A phenylalanine on a glycine-rich loop is the landmark of this site, on an alpha/beta hydrolase family protein from Bacillota. The binder was an antibody Fv. Nobody made or assayed any of these antibodies, so every structure and binding effect here is a prediction.

The target sequence was: MKIACFFPGIGYTADRPLLYYSRKIAKEAGYEIKIVPYGGFESGIFGDSDKMRKAFDTALGQTEEILKDIVFDKYDDILFVSKSVGTAVSSYYADVKKLKIRNVLYTPVPQTMPLIKNEGIIFHGTADPWYEHDAFMADVKDKDFRYYLTEGGDHSLETGDMDRDFDNLKEIMRITEKYIKTDRKH

The starting antibody was: VH: EVQLVQSGAEVKKPGESLKISCKGSGYSISKSFLGWVRQMPGEGLEWLGIIYPEDSEKKYSPSFQGQVTISVDKSINTAYLHWSSLKASDTAMYFCARVLMVSEVLFSLGGVFDPWGQGTLVTVSS VL: EIQMTQSPSTLSASVGDRVTITCRASQSISDVLAWYQQKPGKAPKLLIYKASTLRSGVPSRFSASGSGTEFTLTISGLQPDDFATYYCQQYYSVEAAFGQGTKVEIK

In silico complex, binder last:
Amino acid sequence: MKIACFFPGIGYTADRPLLYYSRKIAKEAGYEIKIVPYGGFESGIFGDSDKMRKAFDTALGQTEEILKDIVFDKYDDILFVSKSVGTAVSSYYADVKKLKIRNVLYTPVPQTMPLIKNEGIIFHGTADPWYEHDAFMADVKDKDFRYYLTEGGDHSLETGDMDRDFDNLKEIMRITEKYIKTDRKH
Amino acid sequence: EVQLVQSGAEVKKPGESLKISCKGSGYSISKSFLGWVRQMPGEGLEWLGIIYPEDSEKKYSPSFQGQVTISVDKSINTAYLHWSSLKASDTAMYFCARVLMVSEVLFSLGGVFDPWGQGTLVTVSS
Amino acid sequence: EIQMTQSPSTLSASVGDRVTITCRASQSISDVLAWYQQKPGKAPKLLIYKASTLRSGVPSRFSASGSGTEFTLTISGLQPDDFATYYCQQYYSVEAAFGQGTKVEIK
Repeated sequence: MKIACFFPGIGYTADRPLLYYSRKIAKEAGYEIKIVPYGGFESGIFGDSDKMRKAFDTALGQTEEILKDIVFDKYDDILFVSKSVGTAVSSYYADVKKLKIRNVLYTPVPQTMPLIKNEGIIFHGTADPWYEHDAFMADVKDKDFRYYLTEGGDHSLETGDMDRDFDNLKEIMRITEKYIKTDRKH
Repeated sequence: EVQLVQSGAEVKKPGESLKISCKGSGYSISKSFLGWVRQMPGEGLEWLGIIYPEDSEKKYSPSFQGQVTISVDKSINTAYLHWSSLKASDTAMYFCARVLMVSEVLFSLGGVFDPWGQGTLVTVSS
Repeated sequence: EIQMTQSPSTLSASVGDRVTITCRASQSISDVLAWYQQKPGKAPKLLIYKASTLRSGVPSRFSASGSGTEFTLTISGLQPDDFATYYCQQYYSVEAAFGQGTKVEIK
């Protein structure tokens, strides 16, 4: 039995391209699909550490509630696919629950990197304002992480050039598909 | 190649309004964090505020809340610092800077400044 | 509010010297500290972030260490280009706070 759990960002829902196509790939590969659509966040979180802590704790609590009936021990393959702040939420949840999973991490924030305890692949945009590129490279150098770069890509792995963005999305999804369907050993 | 080019020096009188600019080159300021920092004559660096134009999110230093406005015109890749009524104590060098998110500490939400604009000297004389 | 205190305010040194600048935070900021160099009439330049990580293109004679509340910047083998004012900055909170600066002067 195979299960894939999807952890969106705050403004990047599971219907946005990276997560939408990842869900279709996982479904075609025979995964049971679970979406973790946390919400109910206070306004004015930007620049407020106490509100951000409460938002994170709320997201973890919602994650626990949404996933409470899943007996993960019954699954041979547990896939977590996450975006932005969802990369931190999913990594923390997996560690606390002591899960053995595979990761697809789209545009992690720097705070995610110390939390990653499982194998996976990471996608980073070289122009991502939420994670400076040279800092990302320094962080992955010591961790032996598998990563892929989108040159000029922002926090959505997009450059603003439609033709480049379609080509980049196709490449990103091809890499993700190969990982989900065939790259099960590391 | 990423640059911030600021508007020229200003000489103003107390009570006048002023808007100084910071134009991005080699990147989109609307999809990045941008901060403003003040340096009074012979003094150190003082943070004024930050904007993330993509989400229209702003935060100001408590000392400057209500005294200045930070804004961005996305169509010309330009950020602004705007005073509705200048005071002599506003005499300073003003820098804009791109803010880079690099903290690995959970709930640490600040960033470092790189690159900086060349600065705009504002002189307010009575 | 997190306050940053630098010492010394001014130090005199010669080319080739090793100099050390200290920065103290009013509360623990983990390793979330940066160092900047500023020359007269110029904008600051980022040297170091995460307490000890050199920004790309910064000479290896610059090094730094610290965690919690105490941080140091060291310049080993001072060069003529290094005579400037140095600032520490906490970026633990969105509200950045800078030290008051340390001026490194010739002799």

Numbering runs sequentially along each chain. Antibody residues are marked heavy or light, and all others are the target's. Our landmark, Phe46, joined Pro129 and Trp130 in meeting heavy CDR-H1 and CDR-H2. CDR-H3 reached the helix bearing Met52 and Phe56, while the light chain faced the acidic Glu132, Asp134 and Asp139. Each round was compared with the best design so far, the template.

We began with light p.Arg55Pro in CDR-L2, where the arginine formed salt bridges with Glu132 and Asp134. The swap was expected to hurt badly. Proline made no steady contact, and neighbouring light Tyr49 lost Ala135. This acidic patch probably needed a long, positively charged partner.

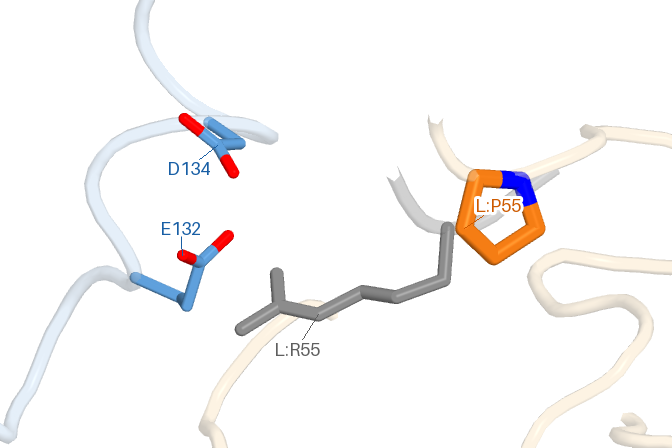
Light p.Arg55Pro beside Glu132 and Asp134, with the old side chain gray, the new one orange and target residues blue. These views use one predicted model apiece and draw its polar contacts as dashes; a bond that most other predictions lack is treated as absent in the text.

Next came heavy p.Tyr52Pro in CDR-H2. The tyrosine lay against Phe46 and Trp130 and hydrogen-bonded to the latter. This variant was expected to be a stronger binder, and it became the template. Proline held only Phe46, but heavy Pro53 now met Pro129 and light Val94 reached Phe46. A compact, rigid residue may have let the surfaces settle together, outweighing the lost hydrogen bond.

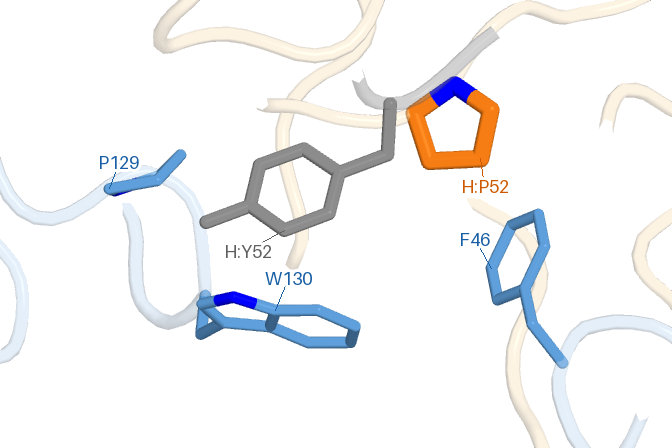
Heavy p.Tyr52Pro with Phe46, Pro129 and Trp130.

In the same loop, heavy p.Glu57His replaced a glutamate that only grazed Gly44 and Phe46. Predicted binding hardly moved, so the template stayed. Histidine rested on Gly44, while farther off, heavy Ser103 lost its backbone hydrogen bond to Gln111. Position 57 seemed peripheral.

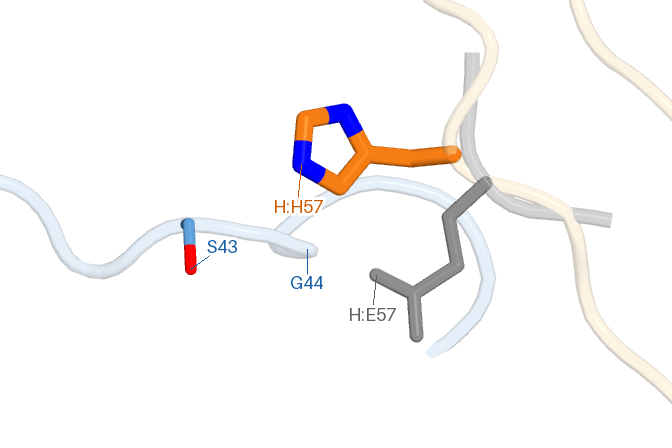
Heavy p.Glu57His near Ser43 and Gly44.

Light p.Tyr49Lys altered a framework tyrosine that sat against Ala135. It was predicted to be severely damaging. Lysine merely brushed Glu132, and the salt bridges from light Lys50 to Asp139 and light Arg55 to Glu132 disappeared. Extra positive charge might look attractive here, but the ring probably supported those neighbours in a way lysine could not.

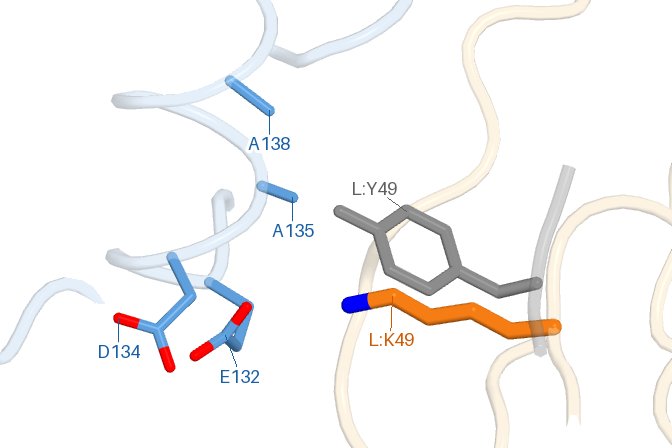
Light p.Tyr49Lys with Glu132, Asp134, Ala135 and Ala138.

The following round combined heavy p.Leu109Val + light p.Tyr49Asp. The leucine, in CDR-H3, touched Met52, and the tyrosine touched Ala135. Together they were expected to give a much weaker binder. Valine kept Met52 and added Gly47, whereas aspartate found no lasting partner. Losing the ring again, with an acid now facing an acidic patch, was the likelier cause, although neither swap was tried alone.

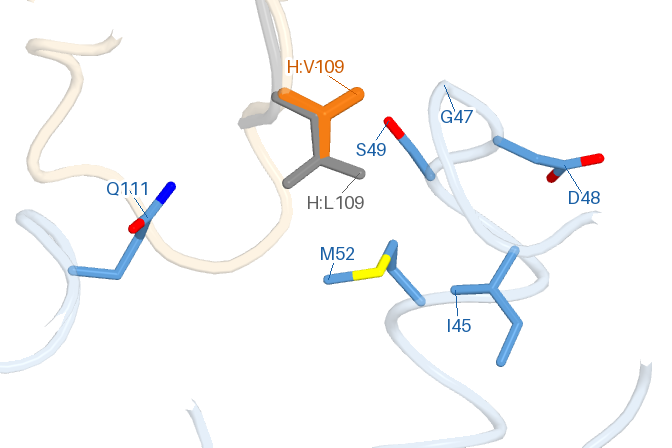
Heavy p.Leu109Val near Gly47, Asp48 and Met52.

Then came heavy p.Ser32Phe + p.Glu104Gln. The CDR-H1 serine scarcely reached Pro129, and the CDR-H3 glutamate lay on Pro110 and Pro114, close to the like charge of Asp139. The pair was expected to help, and both entered the template. Phenylalanine covered Ala127 and Pro129, while glutamine kept the proline contacts and hydrogen-bonded to Asp139. Added nonpolar contact and relief of repulsion were both plausible reasons, and the credit could not be divided.

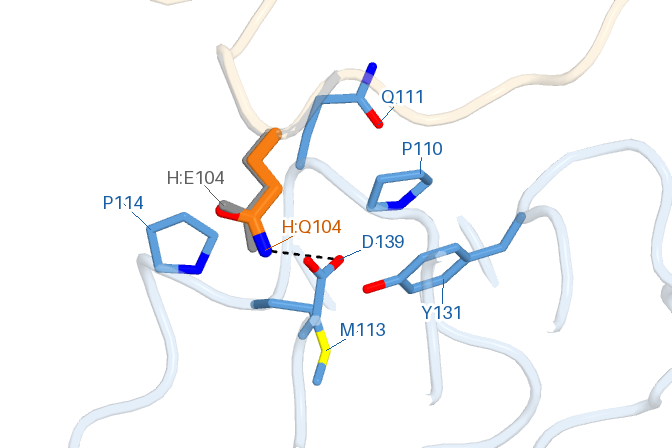
Heavy p.Glu104Gln with Pro110, Pro114 and Asp139.

Heavy p.Ser108Glu changed a CDR-H3 residue whose backbone hydrogen-bonded to Gln111. The prediction was for a weaker binder. That bond survived and neighbouring leucines gained contacts, but heavy Phe107 lost its backbone hydrogen bond to Ser49. The larger side chain may have shifted the loop.

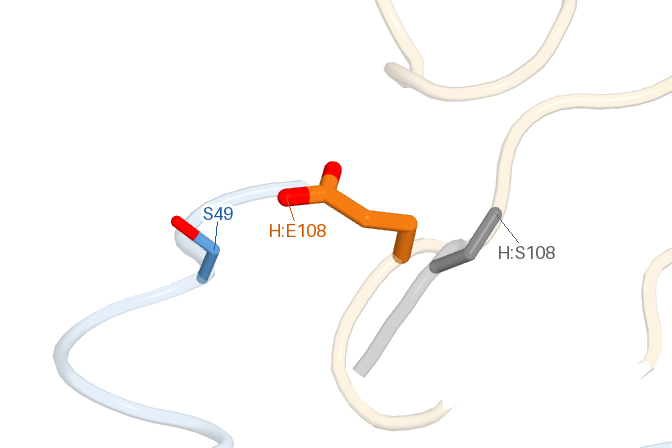
Heavy p.Ser108Glu near Ser49.

We returned to CDR-H2 with heavy p.Glu57Asp. In the current template, the glutamate touched Gly44 and hydrogen-bonded to its backbone. Shortening it was predicted to be tolerated, with no gain, and it was not kept. Aspartate still touched Gly44 without the bond, and heavy Phe33 slipped off Phe46. As with histidine, little seemed to depend on this side chain.

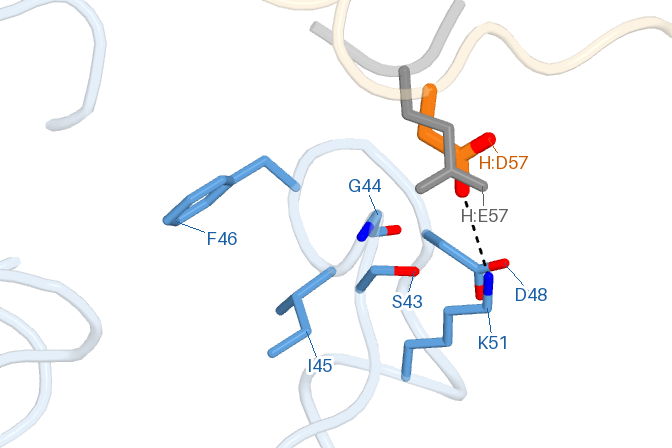
Heavy p.Glu57Asp beside Ser43, Gly44 and Phe46.

Heavy p.Ser108Val revisited the serine bonded through its backbone to Gln111. This swap was expected to hurt. The bond again persisted, but heavy Leu106 left Phe56. With both a charged and a nonpolar replacement faring worse, serine's small size or its hydroxyl probably helped shape the loop.

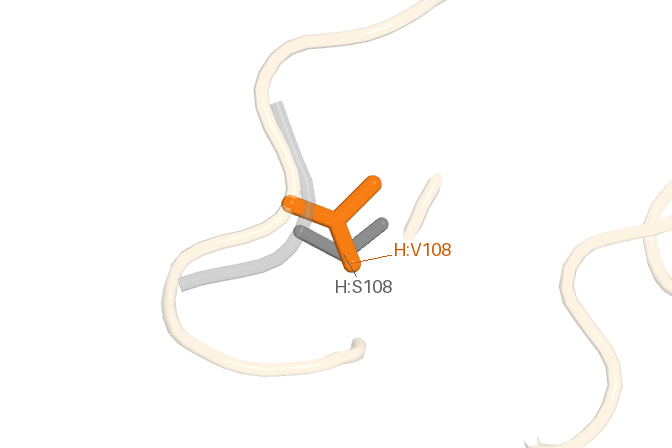
Heavy p.Ser108Val, with no target residue near enough to be drawn.

Light p.Ser56Tyr enlarged a CDR-L2 residue that had no steady contact with the target. It was expected to make little difference, and serine stayed. Tyrosine found no partner either, so the extra bulk presumably remained outside the interface.

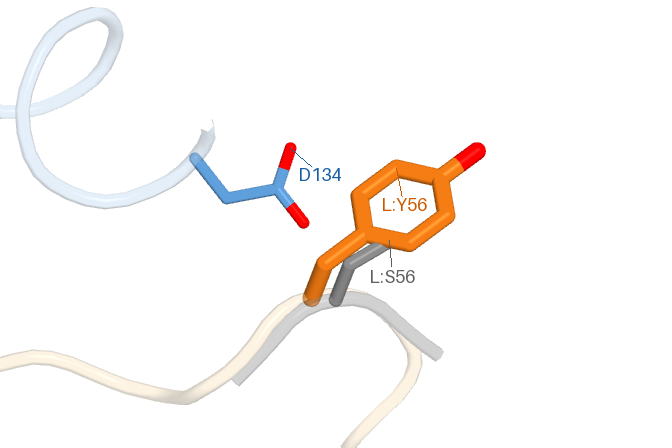
Light p.Ser56Tyr near Asp134.

With heavy p.Met101Ile, we came to a CDR-H3 residue that leaned on Trp130 and made a backbone-to-backbone hydrogen bond with Glu132. The swap was predicted to be neutral and was left behind. Isoleucine preserved both interactions, suggesting that either hydrophobic side chain could do this job.

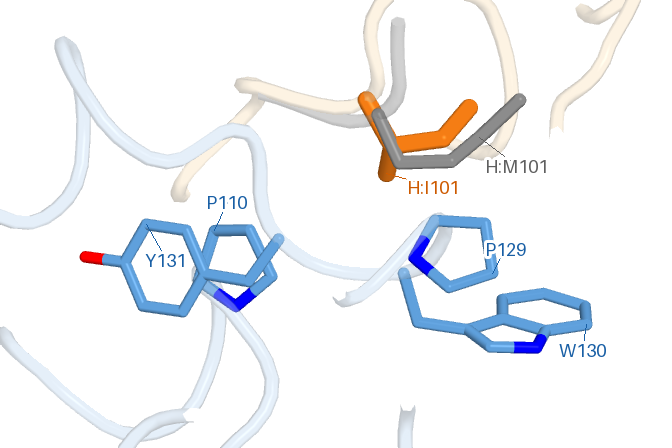
Heavy p.Met101Ile with Pro129, Trp130 and Tyr131.

Heavy p.Phe32Tyr + p.Pro52Asn changed the ring lying on Ala127 and Pro129 and the proline touching Phe46. A far weaker binder was expected. Both new residues kept those contacts, yet heavy Pro53 lost Pro129 and heavy Met101 lost its backbone bond to Glu132. Added polarity or a looser CDR-H2 could have been responsible, and this round could not distinguish them.

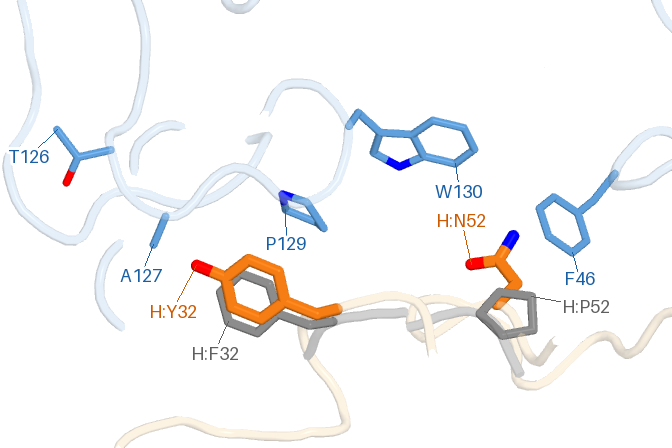
Heavy p.Phe32Tyr + p.Pro52Asn with Phe46, Ala127, Pro129 and Trp130.

Heavy p.Leu109Pro returned to the leucine on Met52. This was predicted to be advantageous, and it gave us a new template. Proline touched Gly47 as well as Met52. Heavy Phe107 gained packing against Ser49, heavy Lys59 met Phe46, and heavy Leu106 moved from Phe56 to Gln111. A compact ring may have fitted the glycine-rich loop while steadying CDR-H3. Valine had reached the same residues, but its accompanying swap prevented a fair comparison.

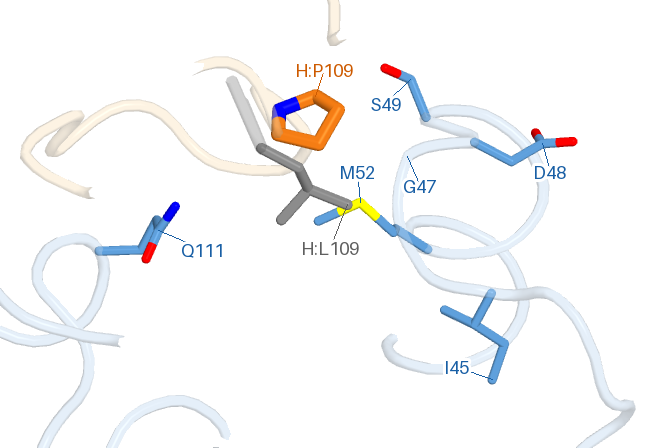
Heavy p.Leu109Pro near Gly47, Ser49 and Met52.

Heavy p.Leu106Arg then replaced the leucine now resting on Gln111. It was expected to hurt considerably. Arginine retained Gln111 and reached the target's Tyr92, while heavy Phe107 lost its packing on Ser49. The long, charged side chain gained no salt bridge, and it may have been costly to bury.

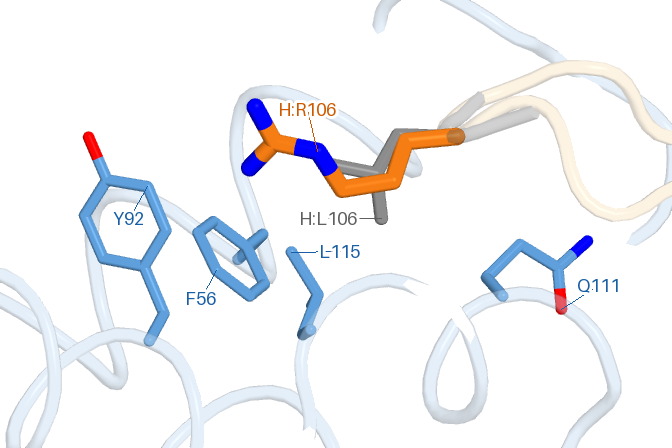
Heavy p.Leu106Arg with the target's Phe56, Tyr92, Gln111 and Leu115.

Heavy p.Phe107Ser removed a ring nestled against Ser49, Met52, Arg53 and Phe56, from a residue whose backbone also bonded to Ser49. The swap was predicted to be highly damaging. The variant could not be placed reliably on the target, so its contacts were unknown. Most likely, serine was too small to replace an aromatic anchor.

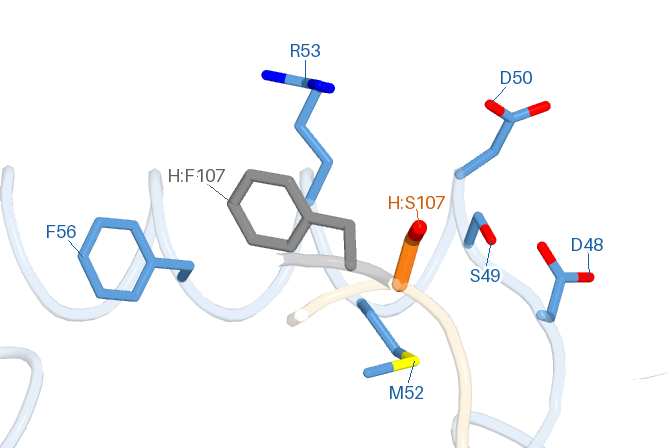
Heavy p.Phe107Ser, laid onto the earlier design's pose, with Ser49, Met52, Arg53 and Phe56.

The best design overall carried heavy p.Ser32Phe + p.Tyr52Pro + p.Glu104Gln + p.Leu109Pro, with the light chain unchanged. It was expected to be a much stronger binder than the start, and its interface was modelled with confidence.

Its sequence was: VH: EVQLVQSGAEVKKPGESLKISCKGSGYSISKFFLGWVRQMPGEGLEWLGIIPPEDSEKKYSPSFQGQVTISVDKSINTAYLHWSSLKASDTAMYFCARVLMVSQVLFSPGGVFDPWGQGTLVTVSS VL: EIQMTQSPSTLSASVGDRVTITCRASQSISDVLAWYQQKPGKAPKLLIYKASTLRSGVPSRFSASGSGTEFTLTISGLQPDDFATYYCQQYYSVEAAFGQGTKVEIK

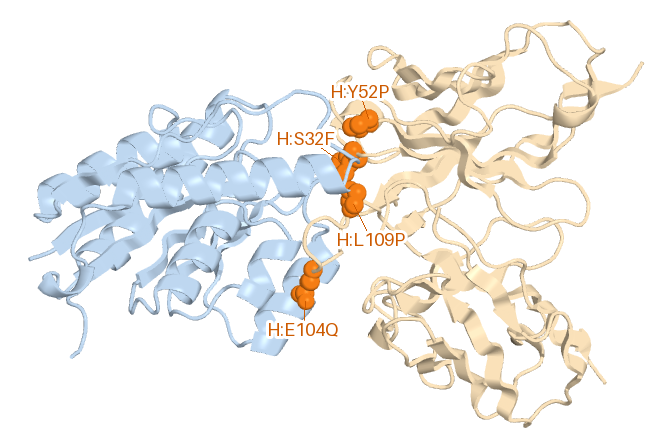
The whole final complex, with the target pale blue, the antibody pale orange and side chains that differ from the start as orange spheres.

So what did this target want? The predictions favored an aromatic anchor at heavy 107 against Met52, Arg53 and Phe56, with leucine at heavy 106, a small serine at heavy 108 and proline at heavy 109. Around Phe46, Pro129 and Trp130, they favored close nonpolar packing, with proline at heavy 52 and methionine or isoleucine at heavy 101. Phenylalanine at heavy 32 and a neutral glutamine at heavy 104, facing Asp139, were favored as a pair. At the acidic patch, the preferred arrangement kept light Lys50 and Arg55 beside the ring of light Tyr49.

Heavy 57 and light 56 offered little predicted gain. The changes to avoid were removing the anchor or the light-chain arginine, enlarging heavy 108, putting a charge at light 49 or arginine at heavy 106, and making heavy 32 and 52 more polar together.